# Reshaping a minibinder against a helical patch of carbamoyl phosphate synthase

The surface covered by this binder was a helical patch where isoleucine, phenylalanine and leucine side chains lay among positively charged arginines. It belonged to the MGS-like domain of the carbamoyl phosphate synthase large chain from Xylella fastidiosa. All structures and binding effects described here were computed, not measured.

The target sequence: IRAPQPGRAFVSVRDPDKKRVLPVVLALVERGFGVVATAGTYAWLQQNGVACEVVNKVAEGRPHIVDLIKNGEIVYIINTTEGRAAIADSFSIRREALQHCVTYSTTIAGAKALVNSLEFRGTGPVWSLQELHKELQV

The starting 85-residue minibinder: SARRDARRAIRNLRKLKKKFPNSKKVQKEADELIKDIRILEKLGAEAPLQLVADMLEILQEGDEEMVANMLKEMTDYLKKVKANQ

Predicted complex (target, then binder):
Amino acid sequence: IRAPQPGRAFVSVRDPDKKRVLPVVLALVERGFGVVATAGTYAWLQQNGVACEVVNKVAEGRPHIVDLIKNGEIVYIINTTEGRAAIADSFSIRREALQHCVTYSTTIAGAKALVNSLEFRGTGPVWSLQELHKELQV
Amino acid sequence: SARRDARRAIRNLRKLKKKFPNSKKVQKEADELIKDIRILEKLGAEAPLQLVADMLEILQEGDEEMVANMLKEMTDYLKKVKANQ
């Protein structure tokens, strides 16, 4: 199911995290990652000049983020959403990400640390997040 | 750790059972989850236990219907994890 395709990062963050996620997303774009976001995060990223695509939450109907994860299109997830409204979607996303070995960050600090480790190790070709995921899972 | 996450999950499941004592679905699914969590703890299944423990913490704010439905989904998930061990 894993094809040699450009890697896409899914980004869905709560409002207080939106300013802080921007440098992380820009660093991902610089490394060749595509960006896919839920509507509120998409709107904010577009407003700030980030080329990205919108994807549905699970509750909003297909095609949605879980479909993209199942298809192997997502290699990294930043999801800081929380609260009752997000609980069912978050479980579905996290469950599917875990099953497909997709790296999942729940905080901006964690996401920044992960992206920085890619730069710190980047004297050669860009490492896939799958390879980084295996190293962080020791 | 698997041990810490298992303890967190079981504590929160017991809270949900006390909160909804008359819900047969909540009681049934919580009991099944506790059994599976203990098995997965012994097997060291850290990531699934962390996921379930985190979601159970959030689920404390749910109403009876949401709690019952989400516990069923978690039960189904852990059964699959167990089968793949």

Among the residues we will meet, those numbered up to 80 belong to the binder, and the rest to the target. The binder presented its third and fourth helices. Leu51, Met55, Met70, Glu73, Met74 and Tyr77 surrounded the target's Phe91, while Met55, Ile58, Leu59 and Met66 covered Ile87. Asp54, Asp63 and Glu73 formed salt bridges with Arg94, Arg84 and Arg95, respectively. This was our first working design.

## Phe51 and Leu74

The first mutant had phenylalanine in place of Leu51 and leucine in place of Met74. Predicted affinity was far lower. Leu51 had nestled among the target's Phe91, Arg94, Arg95 and Leu98, and Met74 had also touched Phe91. The mutant could not be placed reliably. A bulky ring or a shorter, branched chain may have spoiled the fit around Phe91.

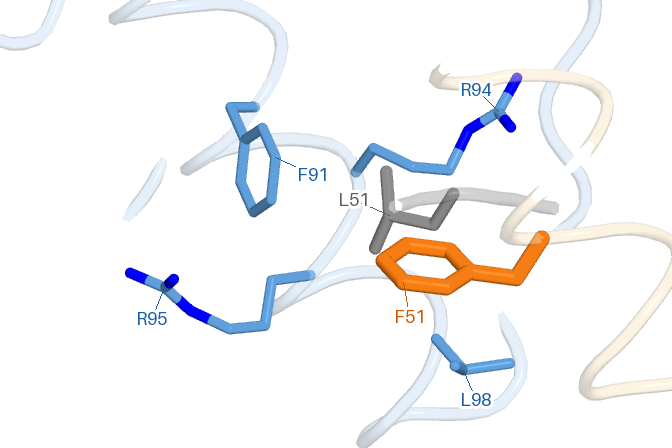
Phenylalanine (orange) in place of Leu51 (gray), with target Phe91, Arg94, Arg95 and Leu98 in blue. Throughout, dashed lines are the polar contacts of just the one model drawn; a bond that most other predictions lack is treated as absent in the text.

## Asp61 and Leu74

With aspartate in place of Glu61 and leucine in place of Met74, the design was predicted to bind worse. Glu61, on the third helix, had hydrogen-bonded to the target's Arg84 through backbone atoms, which aspartate could in principle preserve. That cast suspicion on Leu74 beside Phe91, but no dependable pose emerged to check it.

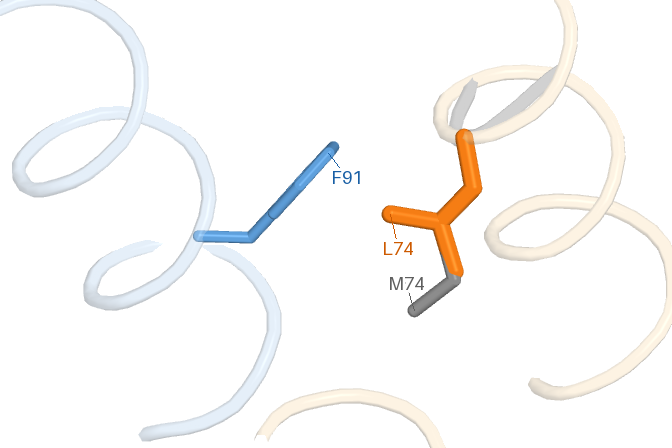
Leucine in place of Met74, laid onto the earlier pose beside target Phe91.

## Tyr55 and Lys69

Tyrosine in place of Met55, with lysine in place of Asn69, gave higher predicted affinity. Tyrosine kept methionine's packing against the target's Ile87 and Phe91, and also reached Ser90, adding a hydrogen bond. A ring tipped with a hydroxyl plausibly suited this partly polar spot. On the fourth helix, Lys69 only grazed Ala88, where asparagine had made no lasting contact. The contacts pointed to tyrosine without isolating its effect, and both substitutions entered the working design.

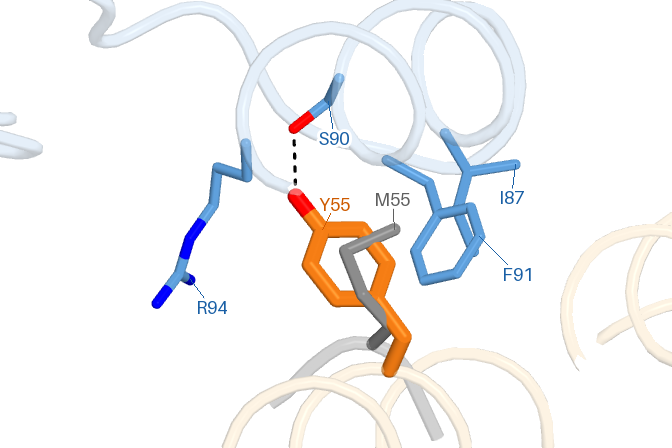
Tyrosine in place of Met55, with target Ile87, Ser90, Phe91 and Arg94.

## Lys55 and Tyr58

A mutant with lysine in place of Tyr55 and tyrosine in place of Ile58 was expected to be a much weaker binder. Both original side chains had rested on the target's Ile87, and the new arrangement was uncertain. Losing the ring at 55 or crowding position 58 could have been responsible.

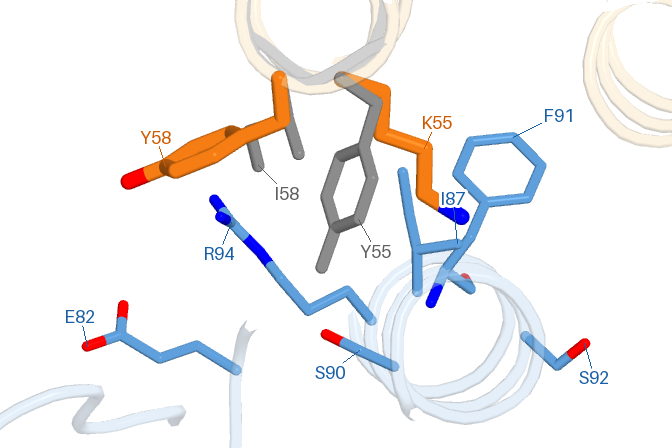
Lysine in place of Tyr55 and tyrosine in place of Ile58, overlaid on the earlier pose near target Ile87, Ser90, Phe91 and Arg94.

## Glu47 and Lys55

Glutamate in place of Ala47, together with lysine in place of Tyr55, was predicted to be severely damaging. Ala47, on the third helix, had touched the target's Leu98, so both substitutions put charges where there had been hydrophobic packing. No trustworthy pose resulted. Lysine, shared with the previous mutant, was the natural suspect.

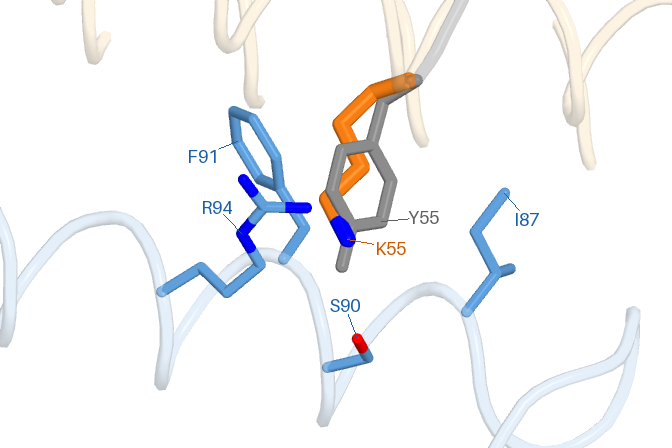
Lysine in place of Tyr55, superimposed on the earlier pose with target Ile87, Ser90, Phe91 and Arg94.

## Leu66

Leucine in place of Met66 was predicted to be advantageous. On the fourth helix, methionine had lain against the target's Arg84 and Ile87; leucine kept both and added Ala88, perhaps because its branched shape fitted more snugly. Neighbouring Glu65 gained a salt bridge to Arg84. Meanwhile, Tyr55 traded its Ser90 contacts for a hydrogen bond to the backbone of Ile87, and Ile58 loosened from Ile87. Leu66 was carried forward.

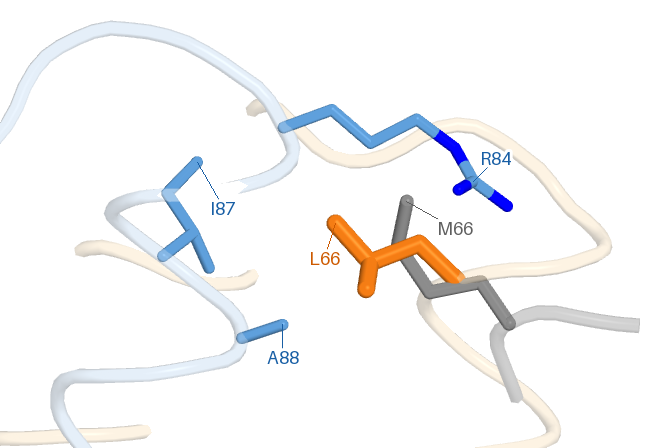
Leucine in place of Met66, with target Arg84, Ile87 and Ala88.

## Leu47 and Phe65

With leucine in place of Ala47 and phenylalanine in place of Glu65, predicted affinity was lower. Leucine touched the target's Leu98, as alanine had. Phenylalanine gave up the Arg84 salt bridge and found no steady partner, while Leu66 lost Ala88 and Glu73 lost Phe91. These losses may have outweighed the return of Tyr55 to Ser90.

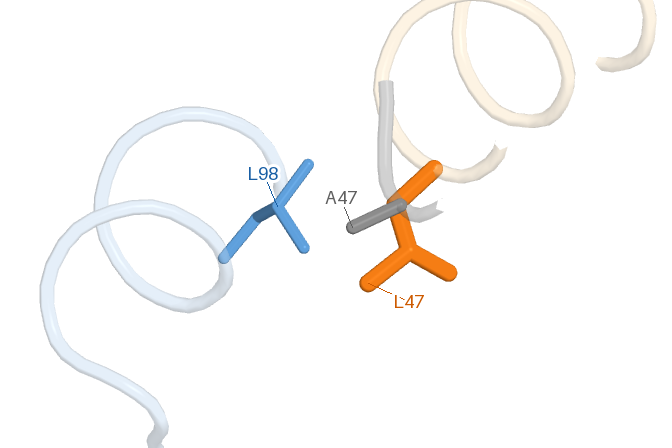
Leucine in place of Ala47, beside target Leu98.

## Leu70

Leucine in place of Met70 was predicted to be tolerated, with binding about the same. Either side chain covered the target's Ala88 and Phe91, suggesting that both supplied enough hydrophobic surface. Elsewhere, Asp54 gained a salt bridge to Arg94 while Leu66 lost some packing. The working design kept methionine.

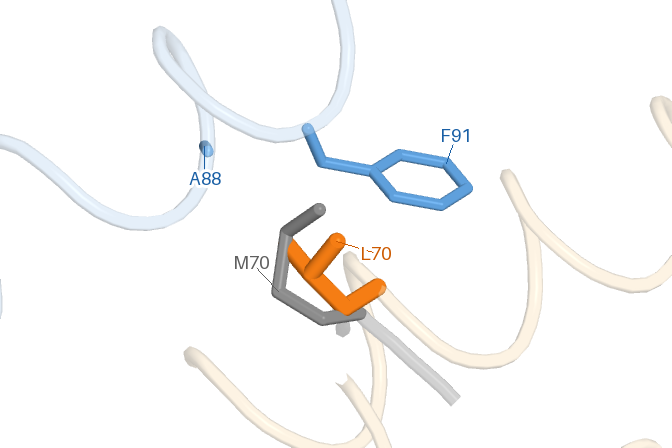
Leucine in place of Met70, with target Ala88 and Phe91.

## Tyr73 and Leu74

The mutant carrying tyrosine in place of Glu73 and leucine in place of Met74 was predicted to bind far worse. Both original residues had pressed on the target's Phe91 from the fourth helix, and their replacements could not be positioned with confidence. Leu74 had now appeared in three unfavorable pairs, which implicated it, although never alone.

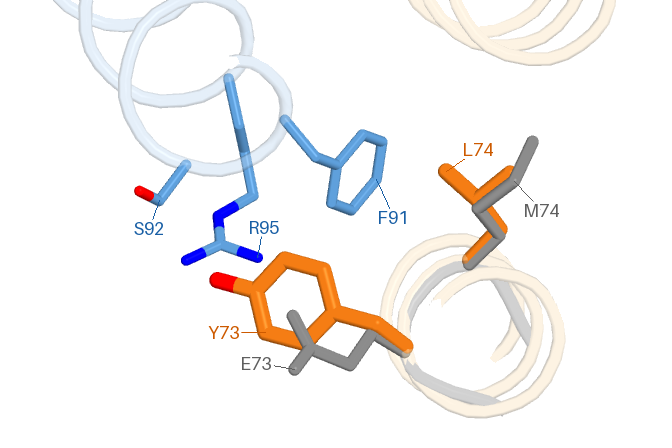
Tyrosine in place of Glu73 and leucine in place of Met74, laid onto the earlier pose with target Phe91, Ser92 and Arg95.

## Trp65

Tryptophan in place of Glu65 was expected to make a weaker binder. Like phenylalanine before it, tryptophan surrendered the salt bridge to the target's Arg84 without making a lasting contact. Leu66 again lost Ala88, and Leu51 lost Leu98. An aromatic ring here seemed to offer nothing in exchange for the acid.

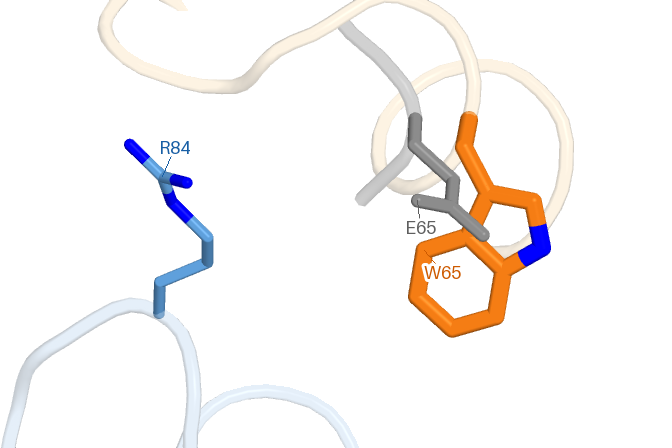
Tryptophan in place of Glu65, with target Arg84.

## Gln47 and Lys58

With glutamine in place of Ala47 and lysine in place of Ile58, the mutant was predicted to bind better. Glutamine kept the contact with the target's Leu98. Ile58 had only brushed the target, and lysine likewise just skimmed Ile87. Elsewhere, Asp54 paired with Arg94, and Tyr55 moved its hydrogen bonding from Ile87 to Ser90, but Glu65 lost its salt bridge and Leu66 left Ile87. These exchanges did not clearly explain the gain. Both substitutions joined the working design.

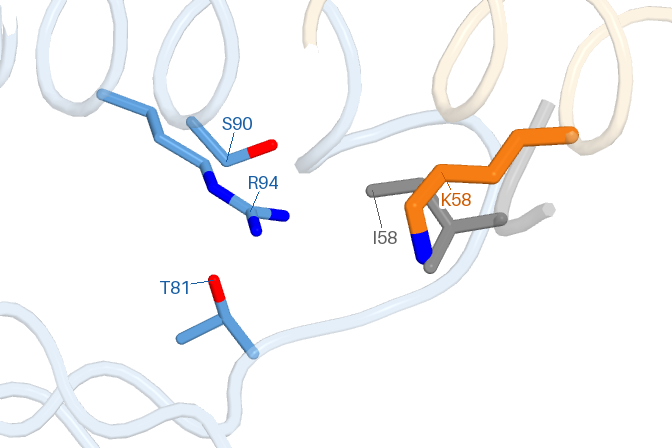
Lysine in place of Ile58, with target Thr81, Ser90 and Arg94.

## Arg47 and Val66

Arginine in place of Gln47 and valine in place of Leu66 left predicted affinity much lower. Arginine still touched the target's Leu98, but the shorter valine lost leucine's contact with Arg84. The binder shifted, separating Asp54 from Arg94 and drawing Leu59 and Met70 off Ile87. Either the reduced reach or added positive charge near an arginine-rich surface could have contributed.

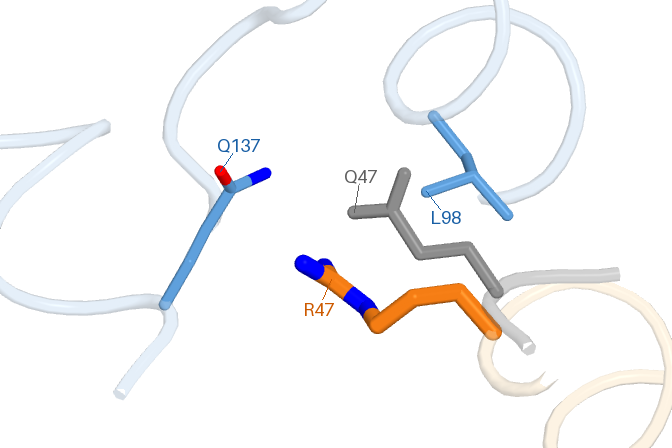
Arginine in place of Gln47, with target Leu98 and Gln137.

## Gln51 and Leu70

Glutamine in place of Leu51, paired with leucine in place of Met70, was predicted to be highly damaging. Leu51 had lain against the target's Phe91, Arg94 and Arg95, and Met70 against Ile87, Ala88 and Phe91. The mutant had no reliable pose. Since Leu70 had been tolerated earlier, the likelier cause was a polar amide intruding on the hydrophobic packing at 51.

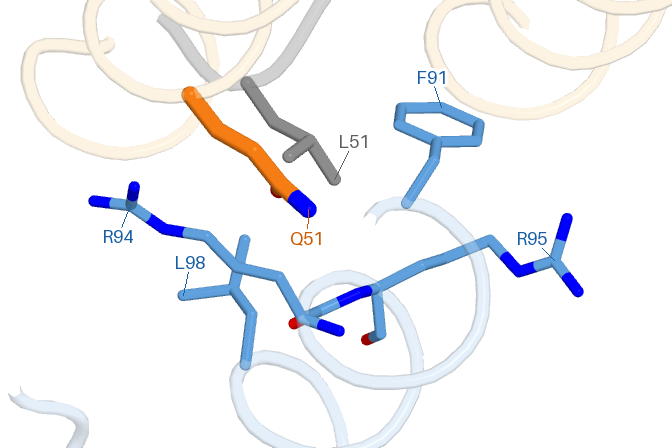
Glutamine in place of Leu51, with target Phe91, Arg94, Arg95 and Leu98.

## Lys55

Lysine in place of Tyr55, this time alone, was expected to give a far weaker binder. It removed the ring that covered the target's Ile87 and Phe91, along with the hydroxyl available to Ser90. No convincing complex emerged, but a flexible, positive chain presumably suited this spot poorly. That could also account for the two earlier Lys55 results.

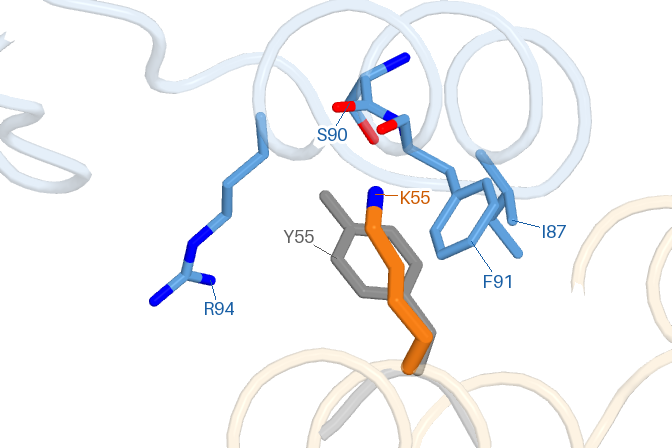
Lysine in place of Tyr55, overlaid on the earlier pose with target Ile87, Ser90, Phe91 and Arg94.

## His55

Histidine in place of Tyr55 left predicted affinity essentially unchanged. The smaller ring still contacted the target's Ser90 and Phe91, hydrogen-bonding to the serine and to the phenylalanine's backbone. It gave up Ile87, which Lys58 now covered. A polar ring apparently preserved what lysine could not. The working design retained tyrosine.

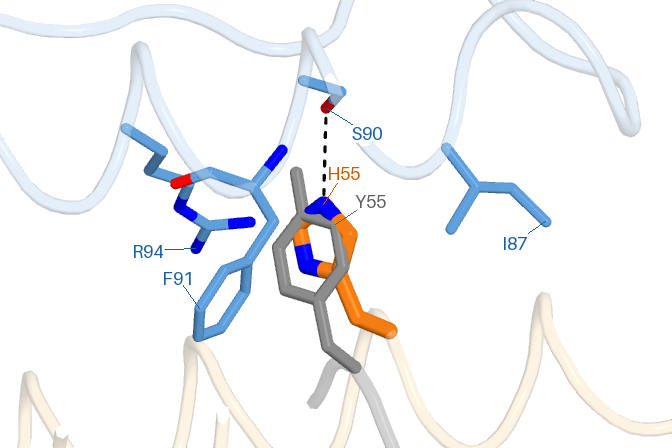
Histidine in place of Tyr55, with target Ile87, Ser90, Phe91 and Arg94.

## Trp47 and Leu80

A mutant with tryptophan in place of Gln47 and leucine in place of Lys80 was predicted to bind worse. Tryptophan kept the target's Leu98 and also reached Gln137, while neither side chain at 80, on the fourth helix, steadily touched the target. The contacts left the decline unexplained.

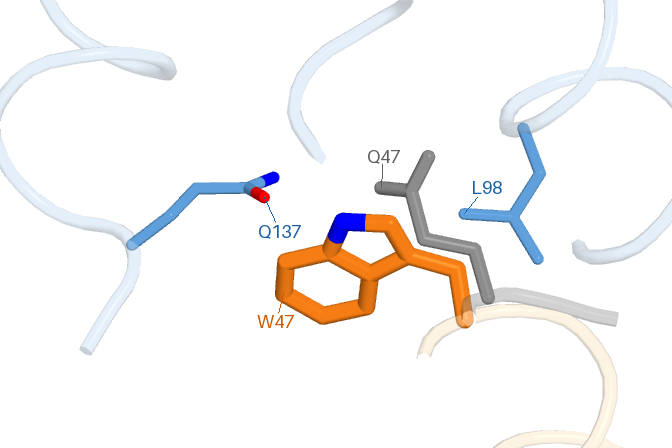
Tryptophan in place of Gln47, with target Leu98 and Gln137.

## What this target wants from a binder

The best design overall carried Gln47, Tyr55, Lys58, Leu66 and Lys69. It was predicted to bind far better than the start, with a confidently modelled interface.

Its sequence: SARRDARRAIRNLRKLKKKFPNSKKVQKEADELIKDIRILEKLGAEQPLQLVADYLEKLQEGDEELVAKMLKEMTDYLKKVKANQ

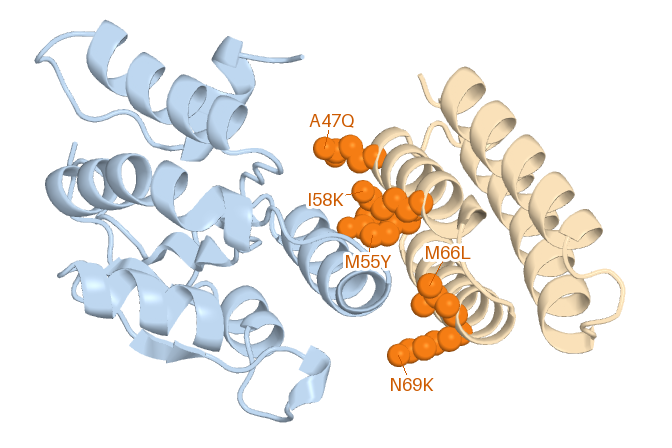
The final complex, with the target pale blue, the binder pale orange and side chains differing from the start as orange spheres.

The predictions favored a hydrophobic core over the target's Ile87 and Phe91, built from the binder's Leu51, Tyr55, Leu59, Met70, Met74 and Tyr77. Position 55 did best with a ring able to hydrogen-bond to Ser90, either tyrosine or histidine. Leucine was preferred at 51 and 66, position 70 accepted leucine or methionine, and methionine remained the safer choice at 74. Around that core, Asp54 and Asp63 supplied negative partners for the target's Arg94 and Arg84, and Gln47 rested on Leu98.

The predictions argued most directly against lysine at 55 and tryptophan at 65. Paired substitutions also cautioned against phenylalanine or glutamine at 51, valine at 66 and leucine at 74, and gave no sign that a large hydrophobic side chain at 47 would help.